# Side-chain substitutions in a minibinder against a Rotaria NAD(+) ADP-ribosyltransferase

The target is an NAD(+) ADP-ribosyltransferase from Rotaria, or possibly a single domain of it.

Target sequence: MLGNVHVYCENNHVFDCMLNQTNVENNNNKFYLMQLLKGNDCKKYYVWLRWGRVGYNEQNNLEHFGCDLDEAKRFFCQKFSDKTKNDFYYRHTFTKYPGKYDYVQLDYNPSNECTFQDGLLS

Starting binder sequence: SRDRLPFSFEDVLAIAREFFPELGIDEAEVREPYERSLENQGRALSRPAIAQILFQVVHGRGRLSDRERRELIEEAAERLFERRLAQ

Modelled complex:
Amino acid sequence: MLGNVHVYCENNHVFDCMLNQTNVENNNNKFYLMQLLKGNDCKKYYVWLRWGRVGYNEQNNLEHFGCDLDEAKRFFCQKFSDKTKNDFYYRHTFTKYPGKYDYVQLDYNPSNECTFQDGLLS
Amino acid sequence: SRDRLPFSFEDVLAIAREFFPELGIDEAEVREPYERSLENQGRALSRPAIAQILFQVVHGRGRLSDRERRELIEEAAERLFERRLAQ
Repeated sequence: MLGNVHVYCENNHVFDCMLNQTNVENNNNKFYLMQLLKGNDCKKYYVWLRWGRVGYNEQNNLEHFGCDLDEAKRFFCQKFSDKTKNDFYYRHTFTKYPGKYDYVQLDYNPSNECTFQDGLLS
Repeated sequence: SRDRLPFSFEDVLAIAREFFPELGIDEAEVREPYERSLENQGRALSRPAIAQILFQVVHGRGRLSDRERRELIEEAAERLFERRLAQ
């Protein structure tokens, strides 16, 4: 099933992010990866989650949303805000909050622009 | 340039109270995210930076849906810029 999916892109947003929480006092170094996925040739949507301690075995979960893109986006964005207290759409003006995950800005696309557009072009 | 402007704490507090009067927003609720934004973004704030401050103040509060809340946040940030640029 997941062999025919891609990361959902809409305007200037690639729905793929890496969150990290490091607490030296607790020797805590954990990650939380999130992707909103769309079927390559169909309107099926998923949110793929991976998490664990850096250097250890990870856990994962695949949430299914059928054709409901709006619900998939709400779930993805809610998870981002729950973990960071920041809004996903404004993640490039990220503010660190004590006790929450930090956003790791990976250079997933060197221009930081979506190279594949799934949503409405405007 | 005109994409970033040095808004004061009072500017941000006022716009938050104007667009979310039902929340009874106090100064402390705005000051923390405002000061953190300055630490991360510098003294000149962009529309997205203002929106992120407002999000941190109002997220999960009140009776609005997440979509409606975002629309008001974006309108508030734009309104703040429009007023400053009209001076």

All structures and binding outcomes described here come from a predictive model, and none has been measured.

## 1. R to I at position 70

The first variant changes R to I at position 70, in the binder's fourth helix, and ranks worse than the starting design, which serves as the baseline. R70 forms a salt bridge with target D87 and lies against target Y89. Isoleucine is shorter and uncharged, and with it the model cannot place the binder reliably. Loss of the charge pair is a likely cause, and R70 is kept.

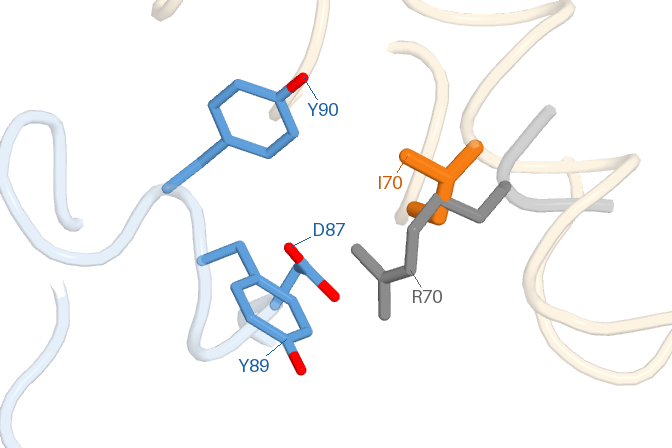
R to I at binder position 70, with the old side chain in gray, the new one in orange, and target D87, Y89 and Y90 in blue. Dashes in these pictures mark polar contacts in a single prediction; the discussion ignores those that don't recur across predictions.

## 2. F to K at position 55

Substituting F to K at position 55, in the third helix, also ranks worse. The phenylalanine ring rests against target S81, N86 and D87, whereas the lysine variant has no dependable binding geometry. A positive charge might seem suited to the neighborhood of D87, but a flexible chain probably cannot replace the broad face of a ring. The baseline is unchanged.

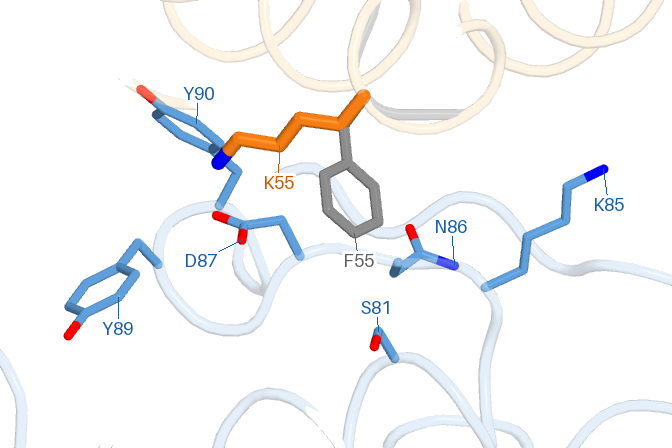
F to K at position 55, with the variant laid onto the earlier design's pose beside target S81, K85, N86, D87, Y89 and Y90.

## 3. F to Y at position 55

With F to Y at position 55, the design ranks about the same as the baseline. Tyrosine preserves the ring's contact with target N86 and D87 and makes a hydrogen bond to target S81, which phenylalanine simply leans against. The bond brings no evident gain, suggesting that the ring itself is what matters. F55 stays.

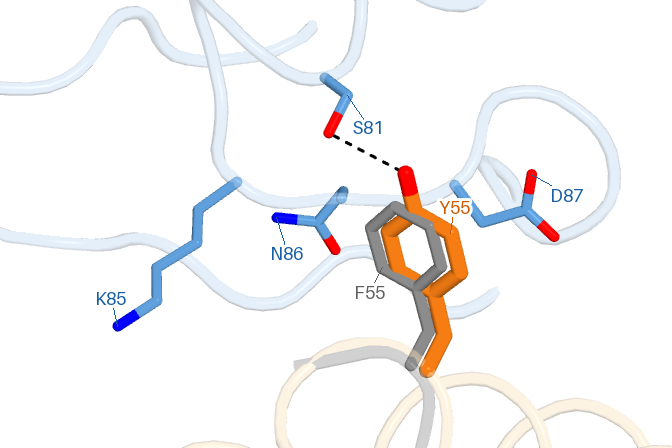
F to Y at position 55, shown with target S81, K85, N86 and D87.

## 4. E to K at position 74

The charge reversal E to K at position 74, in the fourth helix, leaves the ranking essentially unchanged. E74 hydrogen-bonds to target Y90, while lysine only grazes that residue. The bond therefore appears dispensable, but the substitution offers no advantage and is not carried forward.

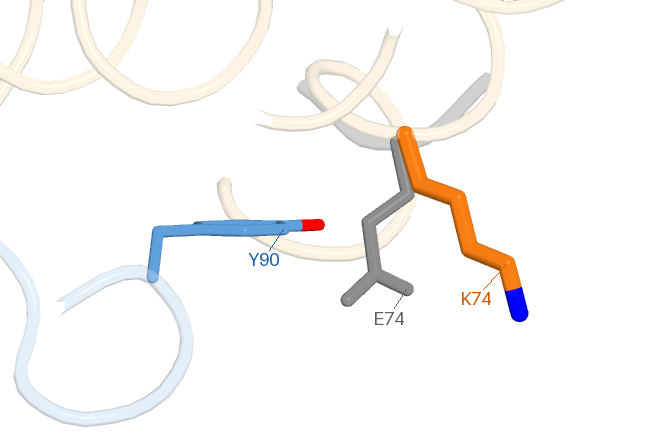
E to K at position 74, next to target Y90.

## 5. H to Y at position 59

A variant with H to Y at position 59, in the loop after the third helix, ranks better. The histidine makes only glancing contact with target Q78 and S81. Tyrosine settles against S81 and hydrogen-bonds to target D82, plausibly because its longer side chain delivers a hydroxyl to a carboxylate that histidine does not reach. Nearby, binder F55 gains contact with target K85, and binder Q56 bonds to the backbone of target T95. This variant becomes the baseline.

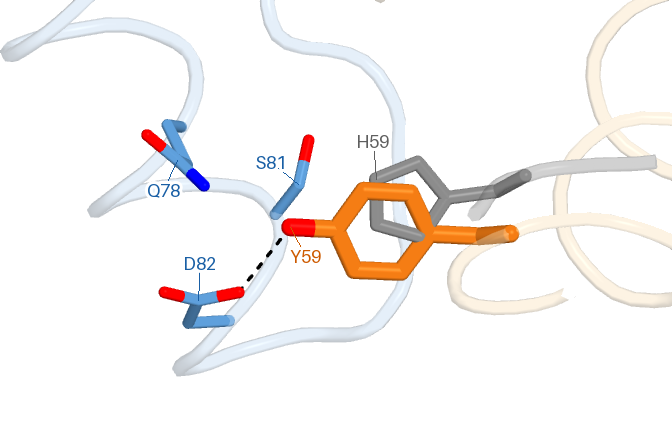
H to Y at position 59, with target Q78, S81 and D82.

## 6. Q to R at position 52

Changing Q to R at position 52, in the third helix, produces a design that ranks far worse. Q52 lies against target N86 and D87 and hydrogen-bonds to N86 and to the backbone of D87 and Y90. Its compact amide can both donate and accept hydrogen bonds, whereas arginine is longer and its side chain only donates. That mismatch may explain why the model finds no convincing arrangement for the complex. Q52 is retained.

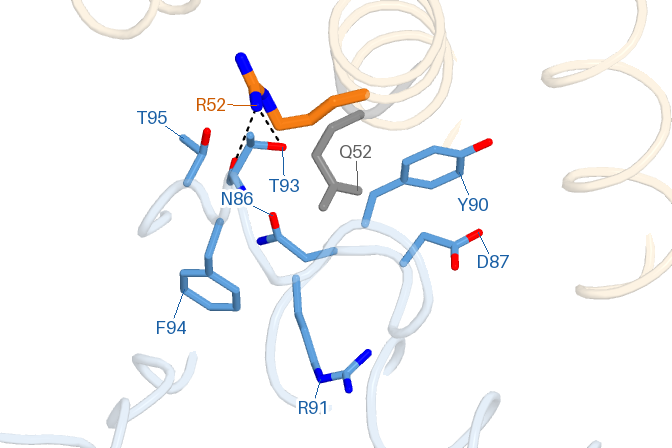
Q to R at position 52, among target N86, D87, Y90, R91, T93, F94 and T95.

## 7. Q to H at position 41

The design ranks better after the substitution Q to H at position 41, in the second helix. Glutamine merely rests against target T93. Histidine keeps that contact and adds hydrogen bonds to target T95 and to the backbone of target T93 and F94, although binder R36 loses touch with T95. The rigid imidazole seems to present its nitrogens well to this stretch of loop. H41 joins Y59 in the new baseline.

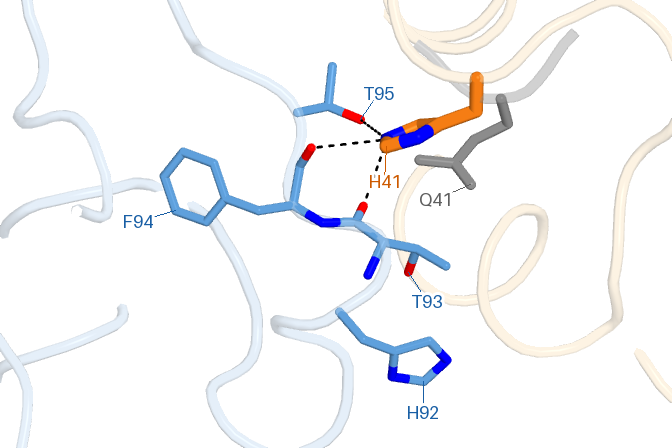
Q to H at position 41, beside target H92, T93, F94 and T95.

## 8. H to N at position 41

When the next variant makes the change H to N at position 41, it ranks worse. Asparagine still touches target T93 but forms none of histidine's hydrogen bonds, and binder Q56 loses its bond to the target T95 backbone. New contacts elsewhere, including a bond from binder N40 to the target K96 backbone, do not compensate. Since neither amide reproduces the bonding of histidine, ring geometry probably counts for more than polarity alone. The baseline keeps H41.

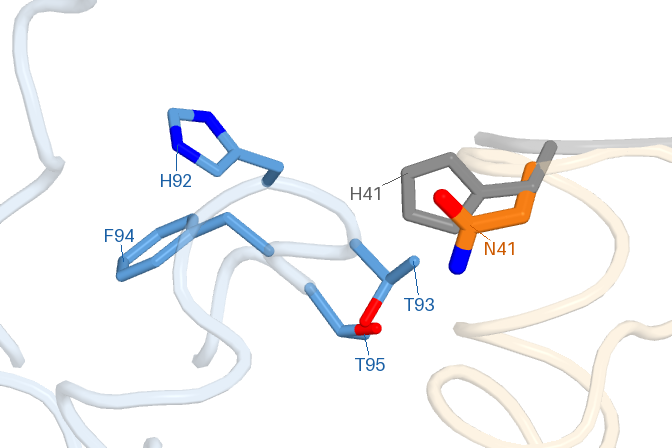
H to N at position 41, shown with target H92, T93, F94 and T95.

## 9. F to V at position 55

The F to V substitution at position 55 ranks far worse than the baseline. Valine still meets target N86 and D87 but no longer reaches target S81 or K85. Binder R36 and Q52 pick up contacts with target T95 and Y90, respectively, without rescuing the design. A small branched side chain apparently covers too little of the patch, and it is also less favorable in a helix. The variant is discarded.

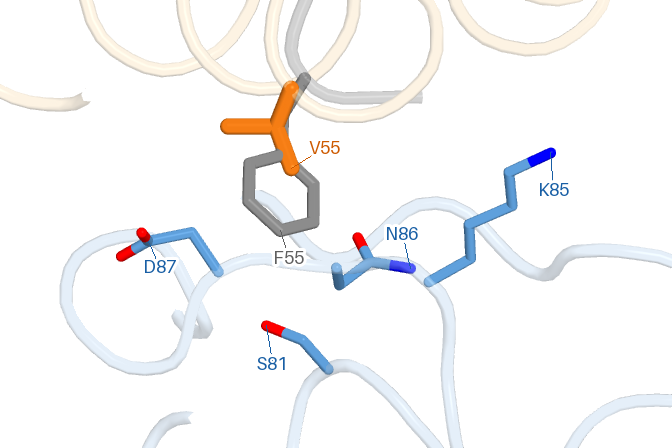
F to V at position 55, with target S81, K85, N86 and D87.

## 10. R to Y at position 36 and Q to E at position 52

This variant combines R to Y at position 36, in the second helix, with Q to E at position 52, and it ranks far worse. In the baseline, R36 lies along target Y97 and P98, while Q52 bonds to target N86 and the neighboring backbone. With both replaced, the binder's placement becomes uncertain. Glutamate removes the amide's donor group and brings a negative charge close to target D87, which could be unfavorable, but the effects of the two substitutions cannot be separated. Neither is kept.

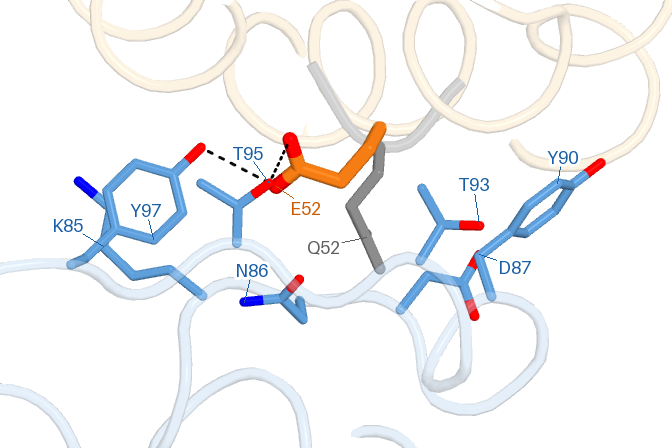
Q to E at position 52, one of this variant's two substitutions, among target K85, N86, D87, Y90, T93, T95 and Y97.

## 11. F to L at position 55

With F to L at position 55, the design again ranks far worse. The contacts of F55 with target S81, K85, N86 and D87 give way to a complex that the model cannot define with confidence. Leucine is hydrophobic and well suited to helices, so the result points to a need for the size and flatness of an aromatic ring. F55 remains.

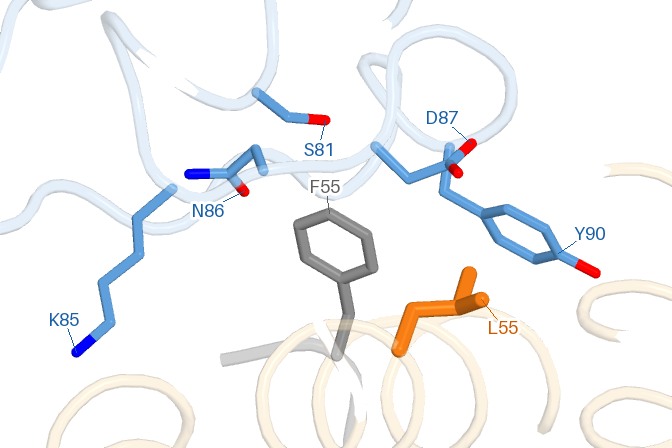
F to L at position 55, near target S81, K85, N86, D87 and Y90.

## 12. R to V at position 36

A variant carrying R to V at position 36 ranks level with the baseline. Arginine contacts target Y97 and P98, and valine contacts T95 and Y97 instead. The surroundings readjust: binder N40 gains a bond to the target K96 backbone, binder H41 and P48 lose their bonds to target T93, and binder Q52 trades close contact with target D87 for Y90. These changes seem to balance, implying that a positive charge is not essential here. The baseline continues with R36.

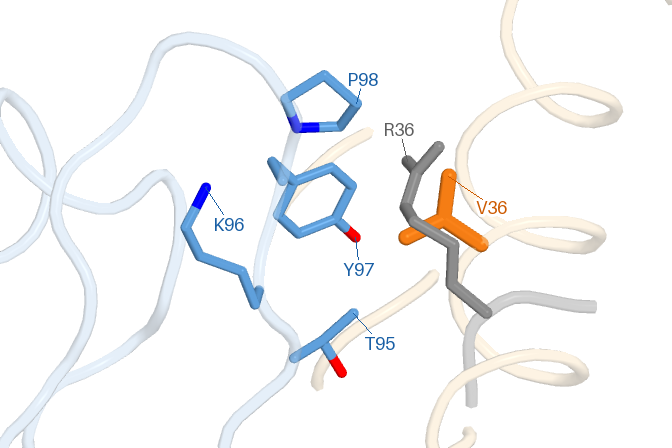
R to V at position 36, alongside target T95, K96, Y97 and P98.

## 13. S to Q at position 46

Substituting S to Q at position 46, in the loop before the third helix, gives a design that ranks far worse. Serine only brushes target T93, and glutamine makes no persistent contact with the target. Binder H41 loses its bond to target T95, while binder R36 and Q52 gain contacts. These small shifts do not explain so large a drop, though serine may help shape the binder's own loop. S46 is kept.

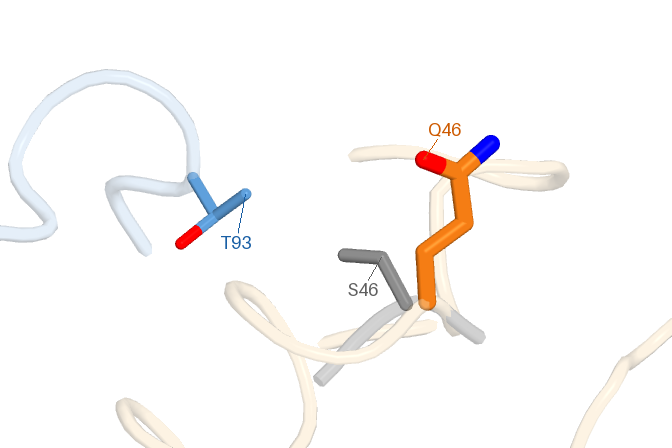
S to Q at position 46, near target T93.

## 14. H to T at position 41 and Q to V at position 56

Together, H to T at position 41 and Q to V at position 56, in the third helix, rank far worse. In the baseline, H41 bonds to the target segment from T93 to T95, while Q56 bonds to the backbone of target K85 and T95 and lies against target Y97. Threonine has less reach than histidine, and the valine side chain cannot hydrogen-bond. The model yields no trustworthy complex, and either substitution or both could be responsible. The baseline stands.

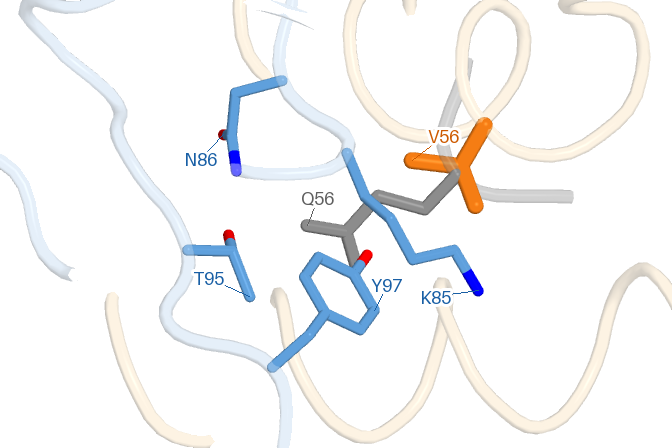
Q to V at position 56, one of this variant's two substitutions, with target K85, N86, T95 and Y97.

## 15. P to V at position 48

The ranking is about the same after P to V at position 48, near the start of the third helix. Proline sits against target Y90 and H92, and its backbone hydrogen-bonds to target T93. Valine lies against Y90 and T93 without that bond. Binder H41 also loses its bond to the T93 backbone, and binder Q52 exchanges close contact with target D87 for Y90. Either compact nonpolar residue seems adequate, and P48 stays.

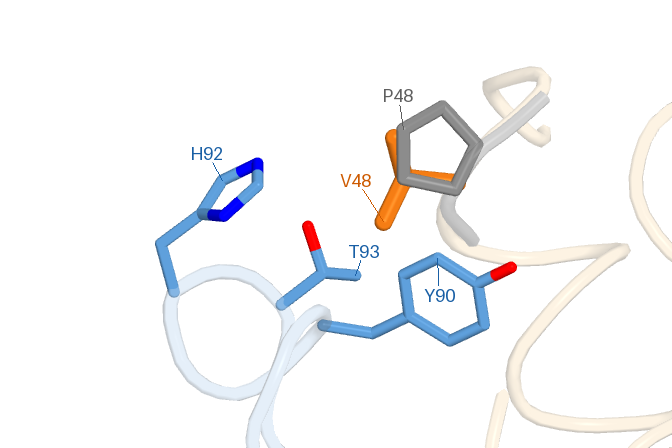
P to V at position 48, shown with target Y90, H92 and T93.

## 16. F to I at position 55

The variant with F to I at position 55 ranks far worse. Phenylalanine spans target S81, K85, N86 and D87, but with isoleucine no reliable placement emerges. Lysine, valine, leucine and isoleucine have each lowered the ranking, and only tyrosine has preserved it, which supports a preference for an aromatic ring. The baseline is unchanged.

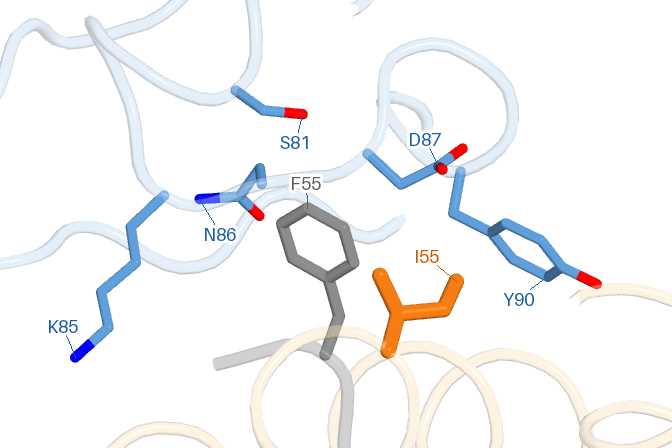
F to I at position 55, beside target S81, K85, N86, D87 and Y90.

## 17. S to E at position 37

Introducing S to E at position 37, in the second helix, leads to a design that ranks far worse. Serine makes only marginal contact with target T95, yet the glutamate variant lacks a well-defined binding mode. The loss of so slight a contact does not account for this. There may be too little room for a larger, charged side chain, and S37 is retained.

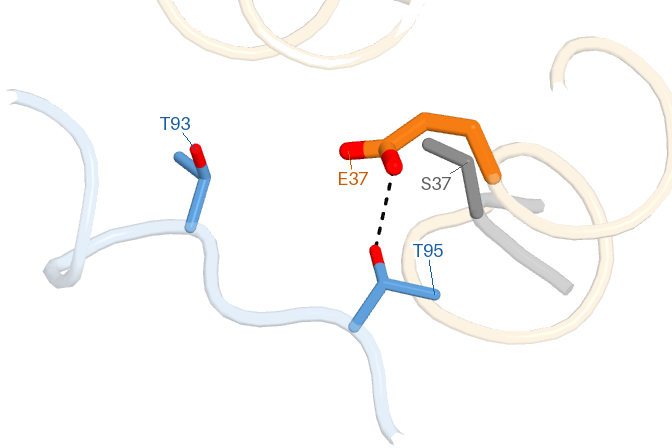
S to E at position 37, with target T93 and T95.

## 18. Q to Y at position 52

Making the substitution Q to Y at position 52 leaves the design ranking far worse. Glutamine bonds to target N86 and the backbone of target D87 and Y90, whereas the model cannot settle on a position for the tyrosine variant. As with arginine, a bulkier side chain probably cannot fit the site while satisfying the same polar groups. Q52 stays in the baseline.

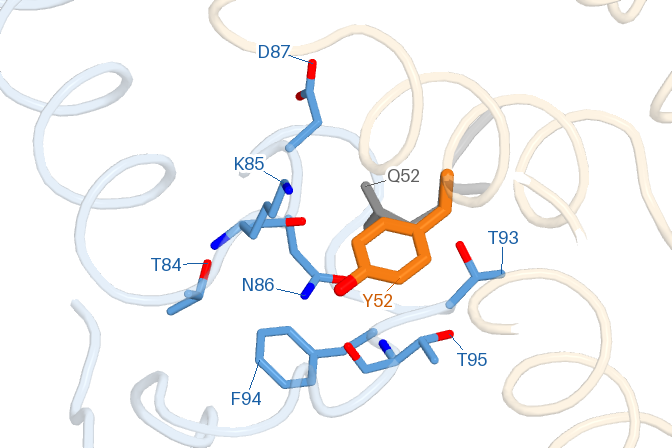
Q to Y at position 52, with the variant laid onto the earlier design's pose among target T84, K85, N86, D87, T93, F94 and T95.

## 19. P to E at position 6 and N to A at position 40

Pairing P to E at position 6, in a loop near the N terminus, with N to A at position 40, in the second helix, gives a variant that ranks far better. Neither residue at position 6 makes lasting contact with the target. N40 skims target T95 and K96, and A40 lightly touches target F94 and T95. Elsewhere, binder R36 gains a bond to the target K96 backbone, binder Q52 gains contact with target Y90, and binder Q56 bonds to target N86. Binder H41 loses its bond to target T95, and Q56 its bond to that residue's backbone.

Alanine may stabilize the helix or let it sit closer, and glutamate may influence the binder's fold. The contacts alone do not explain the size of the gain, however, and neither substitution is tested separately. Both are carried forward.

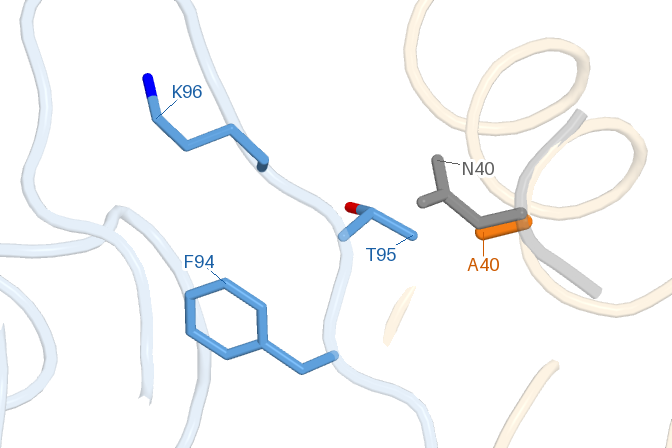
N to A at position 40, one of this variant's two substitutions, beside target F94, T95 and K96.

## The best design

Variant 19 is the best design overall. It ranks far better than the starting binder and has a confidently predicted interface. It carries P to E at position 6, N to A at position 40, Q to H at position 41 and H to Y at position 59.

Final binder sequence: SRDRLEFSFEDVLAIAREFFPELGIDEAEVREPYERSLEAHGRALSRPAIAQILFQVVYGRGRLSDRERRELIEEAAERLFERRLAQ

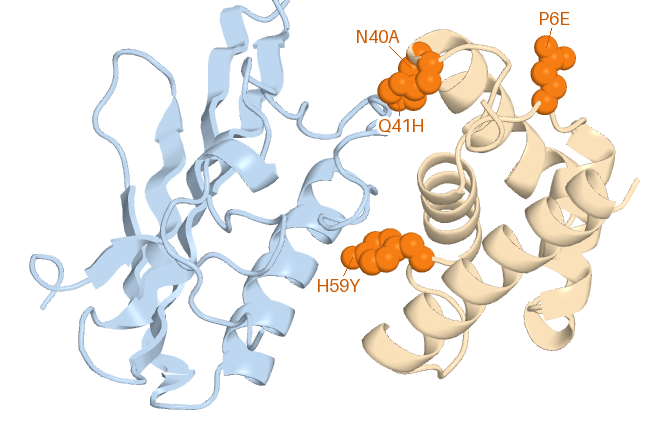
The whole final complex, with the target in pale blue, the binder in pale orange, and the side chains that differ from the start as orange spheres.

## What the target wants from a binder

The predictions favor a binder that covers the target helix bearing S81 and D82 and hydrogen-bonds extensively to the following loop, from K85 to P98. At the center, they favor glutamine at binder position 52, bonding to target N86 and the backbone of D87 and Y90, and an aromatic ring at position 55 over target S81, N86 and D87. On either side, they favor tyrosine at position 59 to reach target D82 and histidine at position 41 to engage the target backbone at T93 and F94. Arginine at position 70 supplies a salt bridge to target D87. Binder Q56 links target K85 and N86 with T95 and Y97, although its contribution is never isolated.

Binder positions 36, 48 and 74 each tolerate a quite different side chain without a predicted gain. A40 and E6 are favored as a pair, with their separate roles unknown. The predictions argue against non-aromatic residues at position 55, bulky ones at 52, asparagine at 41 and isoleucine at 70. They also caution against replacing binder S37 or S46 with longer side chains, even though both serines make little contact with the target.